The target is a DUF4783 domain-containing protein from Bacteroidota.

Target sequence: MVMAFMSQPTQAQDLTAKIAAAIRTANAKELGNHFNQTLDLRTPDSEGTYSKVQAEMIVKSFFSKYPPASYTQNHQGKSNDGSQYAIGVYKSGKHSFRTYYLVKNIGGKPVIHQLKFESED

Starting nanobody, numbered sequentially like the target: QVQLVESGGGVVQAGGSLRLSCAASGSIRRYLSAAWYRQAPGNVRRLVAAILVFLGLTNYEDSVRGRFTISRDNAENTVSLQMNSLKPEDTAIYYCNVSLNVEPGTEEGSSWGQGTQVTVSS

Here is the predicted structure of the unmutated complex.
Amino acid sequence: MVMAFMSQPTQAQDLTAKIAAAIRTANAKELGNHFNQTLDLRTPDSEGTYSKVQAEMIVKSFFSKYPPASYTQNHQGKSNDGSQYAIGVYKSGKHSFRTYYLVKNIGGKPVIHQLKFESED
Amino acid sequence: QVQLVESGGGVVQAGGSLRLSCAASGSIRRYLSAAWYRQAPGNVRRLVAAILVFLGLTNYEDSVRGRFTISRDNAENTVSLQMNSLKPEDTAIYYCNVSLNVEPGTEEGSSWGQGTQVTVSS
Repeated sequence: MVMAFMSQPTQAQDLTAKIAAAIRTANAKELGNHFNQTLDLRTPDSEGTYSKVQAEMIVKSFFSKYPPASYTQNHQGKSNDGSQYAIGVYKSGKHSFRTYYLVKNIGGKPVIHQLKFESED
Repeated sequence: QVQLVESGGGVVQAGGSLRLSCAASGSIRRYLSAAWYRQAPGNVRRLVAAILVFLGLTNYEDSVRGRFTISRDNAENTVSLQMNSLKPEDTAIYYCNVSLNVEPGTEEGSSWGQGTQVTVSS
């Protein structure tokens, strides 16, 4: 008797790599494709709860003002409710930002609920 | 290292509530996690509750889940533990911790408070 084991997509793990790549390449559109309908967003110039469309525009503006020289994810893991987090460092010229994001599964779909770029200076 | 000062401990009857507060002497922005630990007589110090400072994610020991709430006040540089529905087994010295790592209570990169006694009588 032969039983087949089917692999299920690892969406949360896959999304973490996509988020890192989107940030490294300043791809606000790709990043925005993974936003929840609303999310908590923090940049040097903006802070609040924004719609997906507003958040994409704010992130695009942040990437234009602070082009990424590098982005490294230093910490990542899961919380009790299965939410996935990452903490990283975003560098742009002389500026350094500690970057935080939180991914939650909504109906089986992983989406970004929080995204923050916090000046380290 | 930042200095931590705990307050809010005391004696309370079972079923009661206490709020512990942990005030930091300076900014805790460099720390990734904060936590409360407790040590009952004859036992090792154990994690009660932890919070990732900037993301607000929390984790709780099973025996306190639903009764205790860890929180952070960014404006006042404090970490608090709201303790409701207290039981005699919650009697312990409670310690505040901040850590440069996502895992709290690390040997390096942690700062600890002096501890505050919580006593829950029957």

All structures and binding outcomes here are computed predictions, and none comes from an experiment.

Round 1. What happens when the binder's Arg30 goes to Leu (CDR1), Phe54 to Met (CDR2) and Val102 to Ile (CDR3)? On the target, Arg30 grazes Arg98, Phe54 meets Tyr100 and Lys116, and Val102 rests against His75.

Result: The modelled interface improves greatly, and all three mutations are kept. Leu30 hydrogen-bonds through the backbone to the target's Arg98, Met54 preserves its predecessor's contacts, and Ile102 adds the target's Phe5 and Tyr85. Less repulsion between arginines and wider hydrophobic contact may both help.

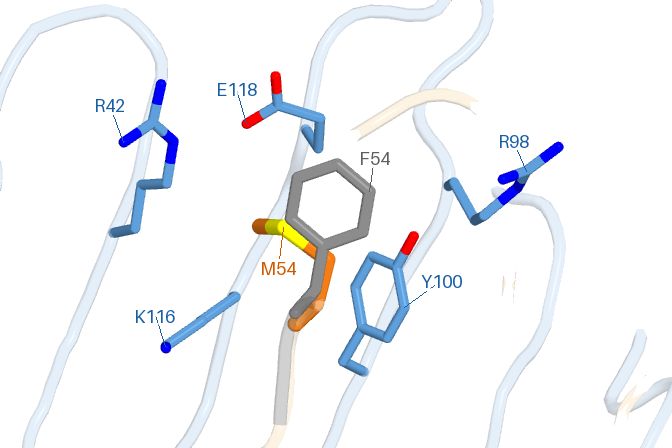
Binder Phe54 to Met near Tyr100 and Lys116, with the old side chain gray, the new one orange and target residues blue. These views use one predicted model apiece and draw its polar contacts as dashes; only those that persist from model to model count as bonds in the text.

Round 2. How do Leu32 to Ile, Leu57 to Val and Leu100 to Lys fare together? Leu32 touches the target's His75, Ile87 and Arg98, and Leu57 its Ser79, Tyr85 and Leu102. The binder's Leu100 has no lasting partner.

Result: Predicted binding is improved, and the mutations carry forward. Ile32 retains only the target's Arg98, Val57 makes only glancing contacts, and Lys100 finds no partner. These sparser contacts do not explain the gain.

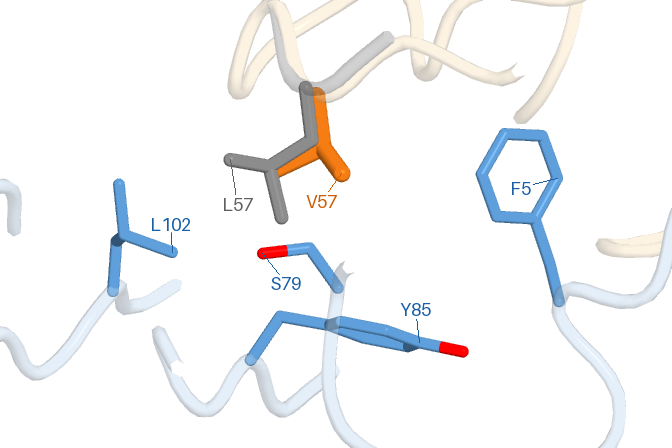
Binder Leu57 to Val beside the target's Ser79, Tyr85 and Leu102.

Round 3. What does Val57 to Thr do? This CDR2 valine brushes the target's Phe5, Ser79 and Leu102.

Result: Predicted binding is sharply reduced, with no reliable placement of the binder. Threonine is shaped like valine but trades a methyl for a hydroxyl, so this position probably needs to be nonpolar.

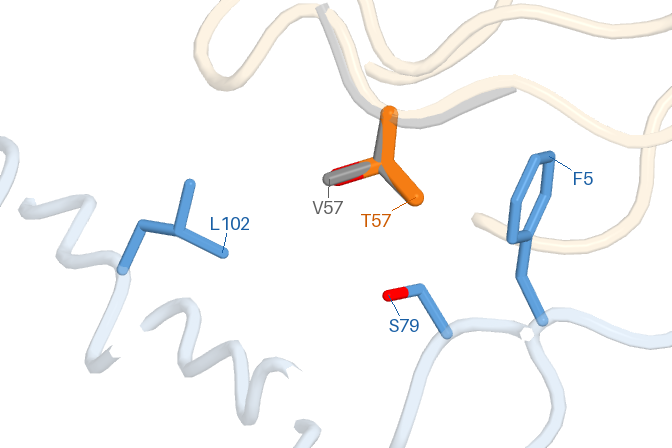
Binder Val57 to Thr, overlaid on the earlier pose near the target's Phe5, Ser79 and Leu102.

Round 4. What follows from Leu52 to Ser in CDR2? The leucine lies against the target's Phe5 and Tyr85.

Result: The modelled interface deteriorates severely, and the binder's position becomes uncertain. Small, polar serine presumably cannot cover those two aromatic rings.

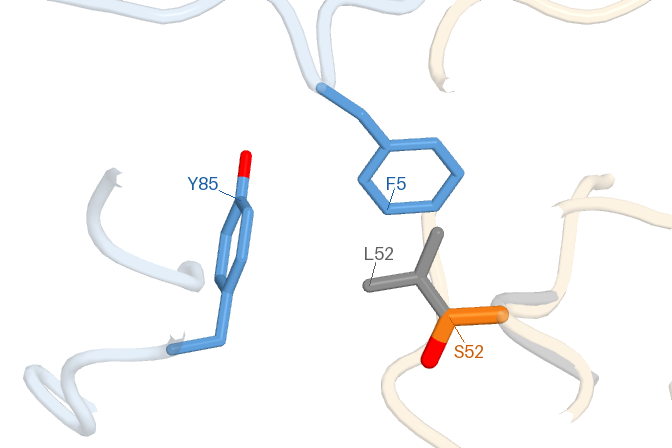
Binder Leu52 to Ser, overlaid on the earlier pose by the target's Phe5 and Tyr85.

Round 5. What about Arg29 to Gly, Glu103 to Ala and Pro104 to Arg? Arg29 forms a salt bridge with the target's Glu47 and touches its Glu118 and like-charged Arg42. Glu103 hydrogen-bonds to the target backbone at Ala4 and Phe5, while Pro104 skims Phe5.

Result: Predicted binding is greatly reduced. Gly29 and Ala103 hold no lasting contacts, and Arg104 only grazes the target's His75. Losing polar anchors in both CDR1 and CDR3 is a likely cause, though their shares cannot be separated.

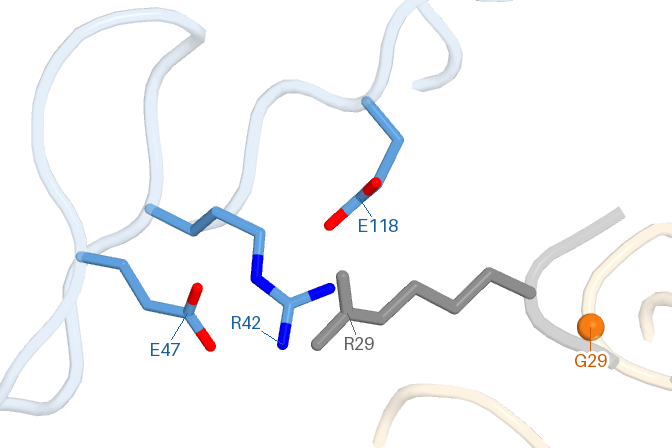
Binder Arg29 to Gly with the target's Arg42, Glu47 and Glu118.

Round 6. How does Leu55 to Val compare with the best design so far? This CDR2 leucine nestles against the target's Tyr100, Tyr101 and Gln114, with a backbone hydrogen bond to Gln114.

Result: The modelled interface deteriorates. Val55 keeps the hydrogen bond but exchanges the other contacts for the target's Leu102. Valine is hydrophobic too, but seems too short to fill the same space.

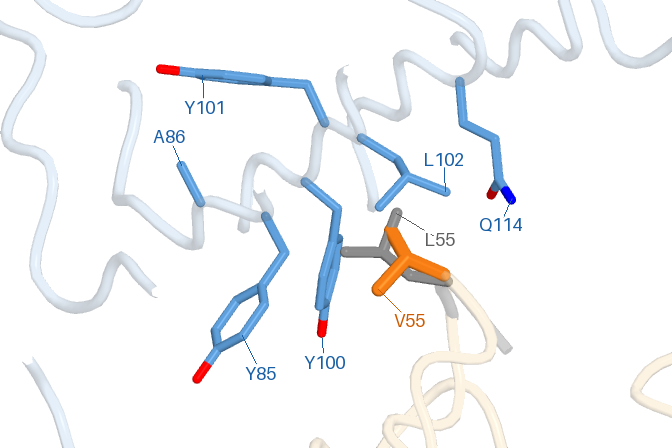
Binder Leu55 to Val among the target's Tyr100, Tyr101, Leu102 and Gln114.

Round 7. What does Leu52 to Ile bring? The leucine's partners on the target are Phe5 and Tyr85.

Result: Predicted binding is improved, and Ile52 joins the best design so far. It keeps both partners and adds the target's Ile87 and Tyr100, although the binder's Met54 and Ile102 each give up a contact. Branching nearer the backbone apparently fits this hydrophobic patch better at the same size.

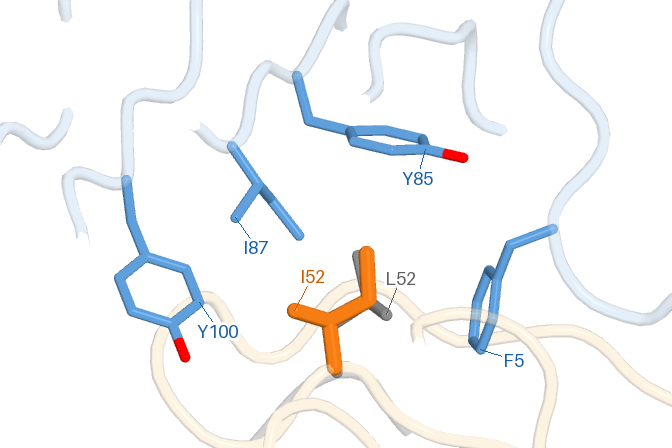
Binder Leu52 to Ile with the target's Phe5, Tyr85, Ile87 and Tyr100.

Round 8. What comes of Arg29 to Pro, Ile32 to Gly and Ile102 to Tyr? Arg29 pairs with the target's Glu47, Ile32 leans on its Arg98, and Ile102 meets its Phe5 and His75.

Result: The modelled interface deteriorates heavily, and the binder shifts. Pro29 and Gly32 lose their hold, Tyr102 meets the target's His75 and Ile87, and the binder's Ala50 and Ile52 leave the target's Phe5. Lost CDR1 anchors and a bulkier CDR3 could each contribute.

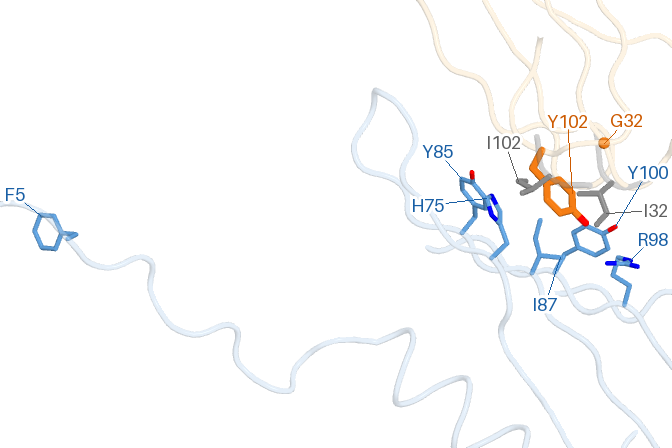
Binder Ile102 to Tyr and Ile32 to Gly near the target's Phe5, His75, Ile87 and Arg98.

Round 9. How does CDR2 respond to Ala50 to Leu, Ile51 to Gly and Leu55 to Val? Ala50 sits against the target's Phe5, Ile51 brushes it, and Leu55 contacts the target's Tyr100, Tyr101 and Gln114.

Result: Predicted binding is much reduced, and no dependable complex emerges. Val55 alone was already unfavorable. Leu50 may also crowd the target's Phe5, and Gly51 may loosen the loop's base.

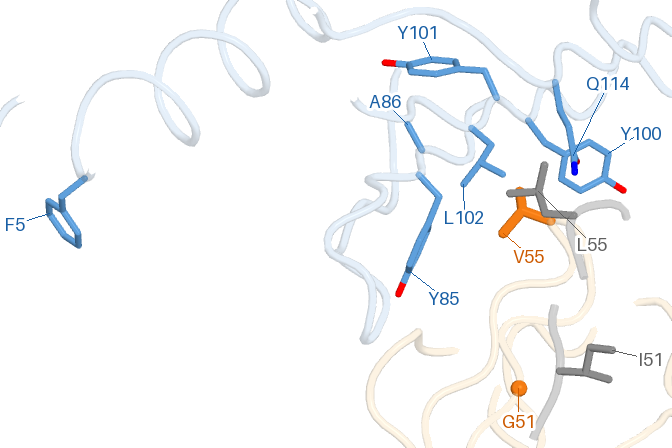
Binder Leu55 to Val and Ile51 to Gly near the target's Phe5, Tyr100 and Gln114.

Round 10. What is the effect of Leu55 to Gly? The leucine fills the space beside the target's Tyr100, Tyr101 and Gln114.

Result: There is a large deterioration in the modelled interface. Gly55 only skims the target's Tyr100, Gln114 and Lys116, the binder moves, and its Arg29 loses the salt bridge to the target's Glu47. The leucine side chain appears to steady the whole arrangement.

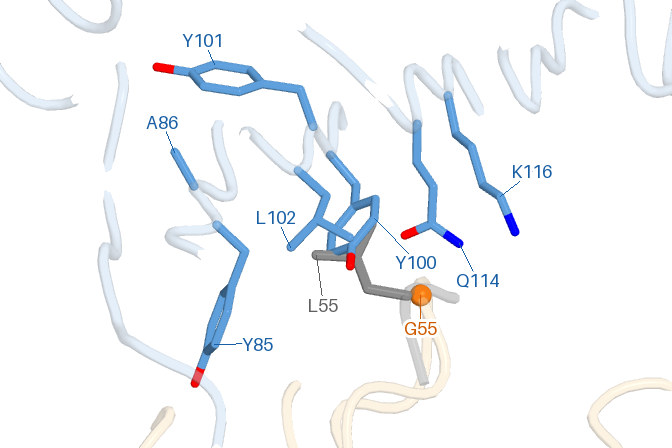
Binder Leu55 to Gly beside the target's Tyr100, Gln114 and Lys116.

Round 11. What if CDR1 takes Leu30 to Met, Tyr31 to Phe and Ile32 to Pro? Leu30 lightly touches the target's Arg98, Tyr31 grazes its Tyr100, and Ile32 rests on Arg98.

Result: Predicted binding is reduced. Met30 makes a backbone hydrogen bond to the target's Arg98 and Pro32 still touches that residue, but Phe31 has no lasting partner. The contacts explain little, though proline may constrain the loop or the tyrosine hydroxyl may matter.

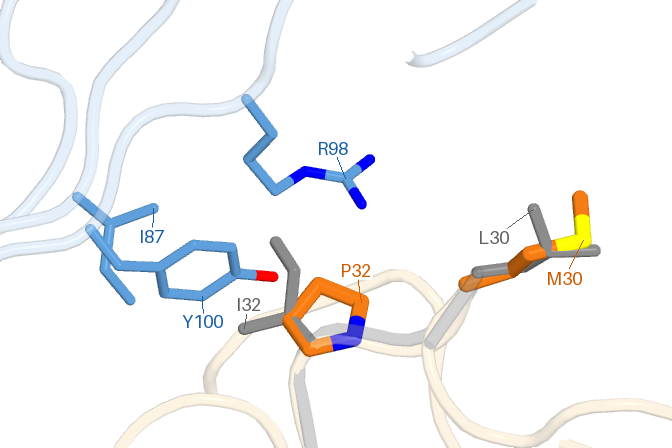
Binder Ile32 to Pro and Leu30 to Met near the target's Ile87, Arg98 and Tyr100.

Round 12. Where do Ile52 to Met, Met54 to Tyr and Glu103 to Leu lead? On the target, Ile52 covers Phe5, Tyr85, Ile87 and Tyr100, Met54 lies along Tyr100 and Lys116, and Glu103 holds Met3, Ala4 and Phe5.

Result: The modelled interface deteriorates drastically, leaving the binder's placement unresolved. Leucine cannot make glutamate's side-chain hydrogen bonds, and both CDR2 replacements may fit poorly, but no single cause is isolated.

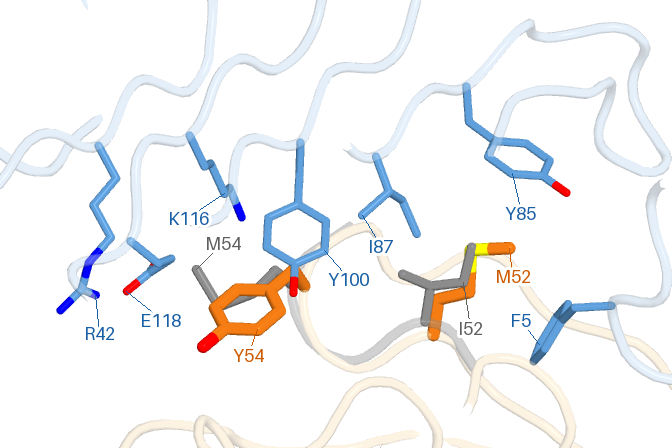
Binder Met54 to Tyr and Ile52 to Met around the target's Tyr85, Tyr100 and Lys116.

Round 13. And Ile52 to Met combined with Met54 to Val and Ile102 to His? Ile52 occupies the target's aromatic patch, Met54 reaches its Tyr100 and Lys116, and Ile102 touches its Phe5 and His75.

Result: Predicted binding is strongly reduced, with no trustworthy arrangement. Met52 is shared with the previous round, making it a suspect, but the shorter Val54 or more polar His102 could also be responsible.

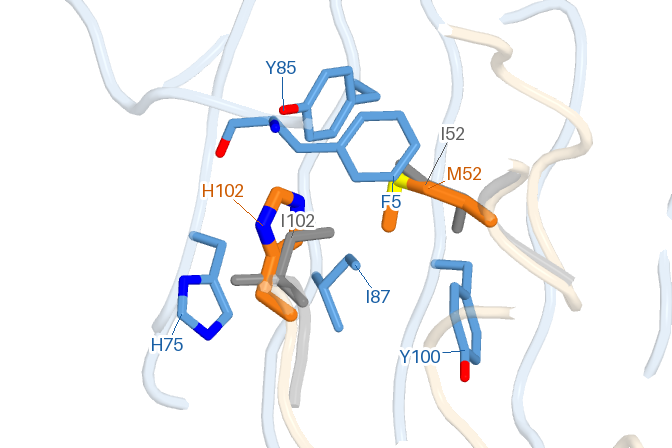
Binder Ile102 to His and Ile52 to Met, overlaid on the earlier pose near the target's Phe5, His75 and Tyr85.

Round 14. How do Met54 to Ser, Val57 to Met and Thr58 to Phe play out in CDR2? Met54 adjoins the target's Tyr100 and Lys116, Val57 now touches its Tyr85, and Thr58 brushes its Phe5.

Result: The modelled interface deteriorates greatly, and the binder finds no clear position. Serine probably sacrifices hydrophobic contact, while the two larger residues may crowd the loop.

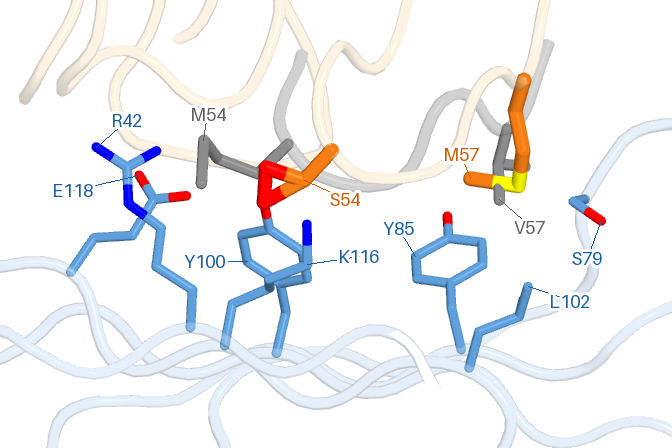
Binder Met54 to Ser and Val57 to Met near the target's Tyr85, Tyr100 and Lys116.

Round 15. What does Leu55 to Thr do? Leucine here contacts the target's Tyr100, Tyr101 and Gln114.

Result: Predicted binding is steeply reduced, and the complex cannot be modelled reliably. Similarly shaped valine cost less, suggesting that polarity adds a penalty to that of shortening the side chain.

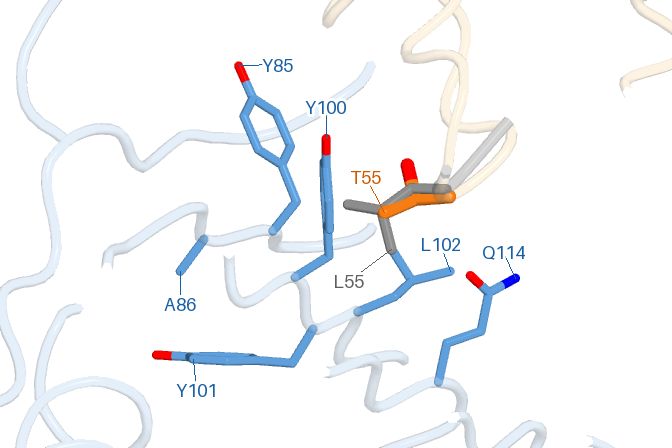
Binder Leu55 to Thr among the target's Tyr100, Tyr101 and Gln114.

Round 16. What happens with Arg29 to Asn, Tyr31 to Lys and Ile52 to Pro? Arg29 bridges to the target's Glu47, Tyr31 skims its Tyr100, and Ile52 spans its Phe5, Tyr85, Ile87 and Tyr100.

Result: A severe deterioration leaves the modelled interface undefined. Neutral asparagine cannot form the salt bridge, lysine brings positive charge near the target's Arg98, and proline may distort CDR2. Any of these could matter.

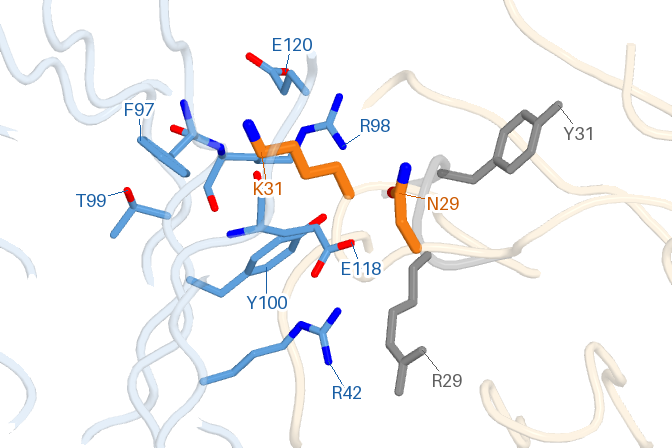
Binder Arg29 to Asn and Tyr31 to Lys, overlaid on the earlier pose near the target's Arg42, Arg98 and Tyr100.

Round 17. What if Ile52 goes to Leu, Met54 to Phe and Val57 to Leu, restoring the starting CDR2? On the target, Ile52 touches Phe5, Tyr85, Ile87 and Tyr100, Met54 touches Tyr100 and Lys116, and Val57 touches Tyr85.

Result: Predicted binding is greatly reduced. Leu52 keeps only the target's Phe5, although Phe54 gains its Glu118 and Leu57 its Ser79 and Leu102. Undoing round 7 probably accounts for part of the loss, and extra contacts nearby do not compensate.

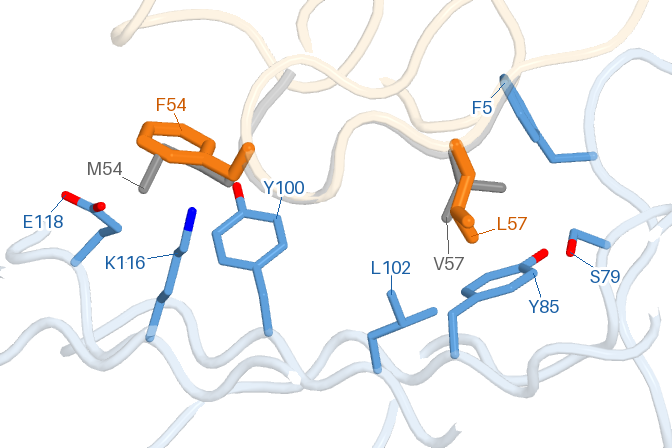
Binder Met54 to Phe and Val57 to Leu near the target's Tyr85, Tyr100, Leu102 and Glu118.

Round 18. What does Leu30 to Met do alone? The leucine makes only light contact with the target's Arg98.

Result: Predicted binding is essentially unchanged, and Leu30 stays. Met30 forms a backbone hydrogen bond to the target's Arg98 without evident benefit. The loss in round 11 therefore more likely involves Phe31 or Pro32.

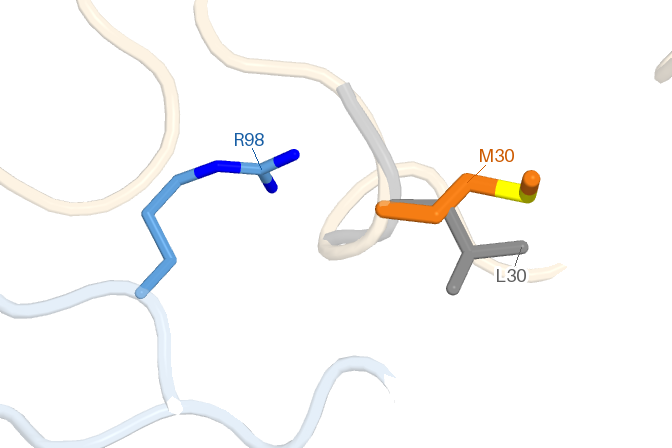
Binder Leu30 to Met beside the target's Arg98.

The best design overall comes from round 7, carrying Leu30, Ile32, Ile52, Met54, Val57, Lys100 and Ile102. Its interface is confidently modelled, and predicted binding is greatly improved over the start.

Final sequence: QVQLVESGGGVVQAGGSLRLSCAASGSIRLYISAAWYRQAPGNVRRLVAAIIVMLGVTNYEDSVRGRFTISRDNAENTVSLQMNSLKPEDTAIYYCNVSKNIEPGTEEGSSWGQGTQVTVSS

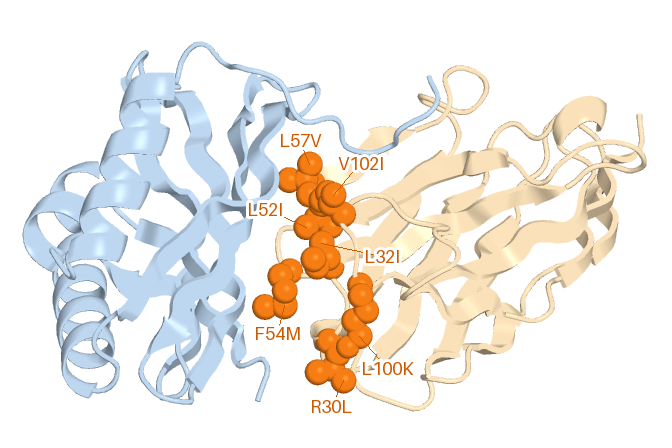
The whole final complex, with the target pale blue, the binder pale orange and side chains differing from the start as orange spheres.

For this target, the predictions favor a closely fitted, hydrophobic CDR2. Single mutations give the firmest guidance: isoleucine at binder position 52 against the target's Phe5, Tyr85, Ile87 and Tyr100, leucine at 55 against its Tyr100, Tyr101 and Gln114, and nonpolar valine at 57 beside its Tyr85. Binder position 30 accepts leucine or methionine.

Combined mutations give more tentative support to the binder's Met54 along the target's Tyr100 and Lys116, Ile32 against its Arg98, and Ile102 against its Phe5 and His75. They also favor keeping two charged binder residues: Arg29 for the salt bridge to the target's Glu47, and Glu103 for hydrogen bonds to the target backbone at Ala4 and Phe5.

The predictions argue against small polar side chains at binder positions 52, 55 and 57, against shortening Leu55, and, less certainly, against adding glycine or proline to the contacting loops.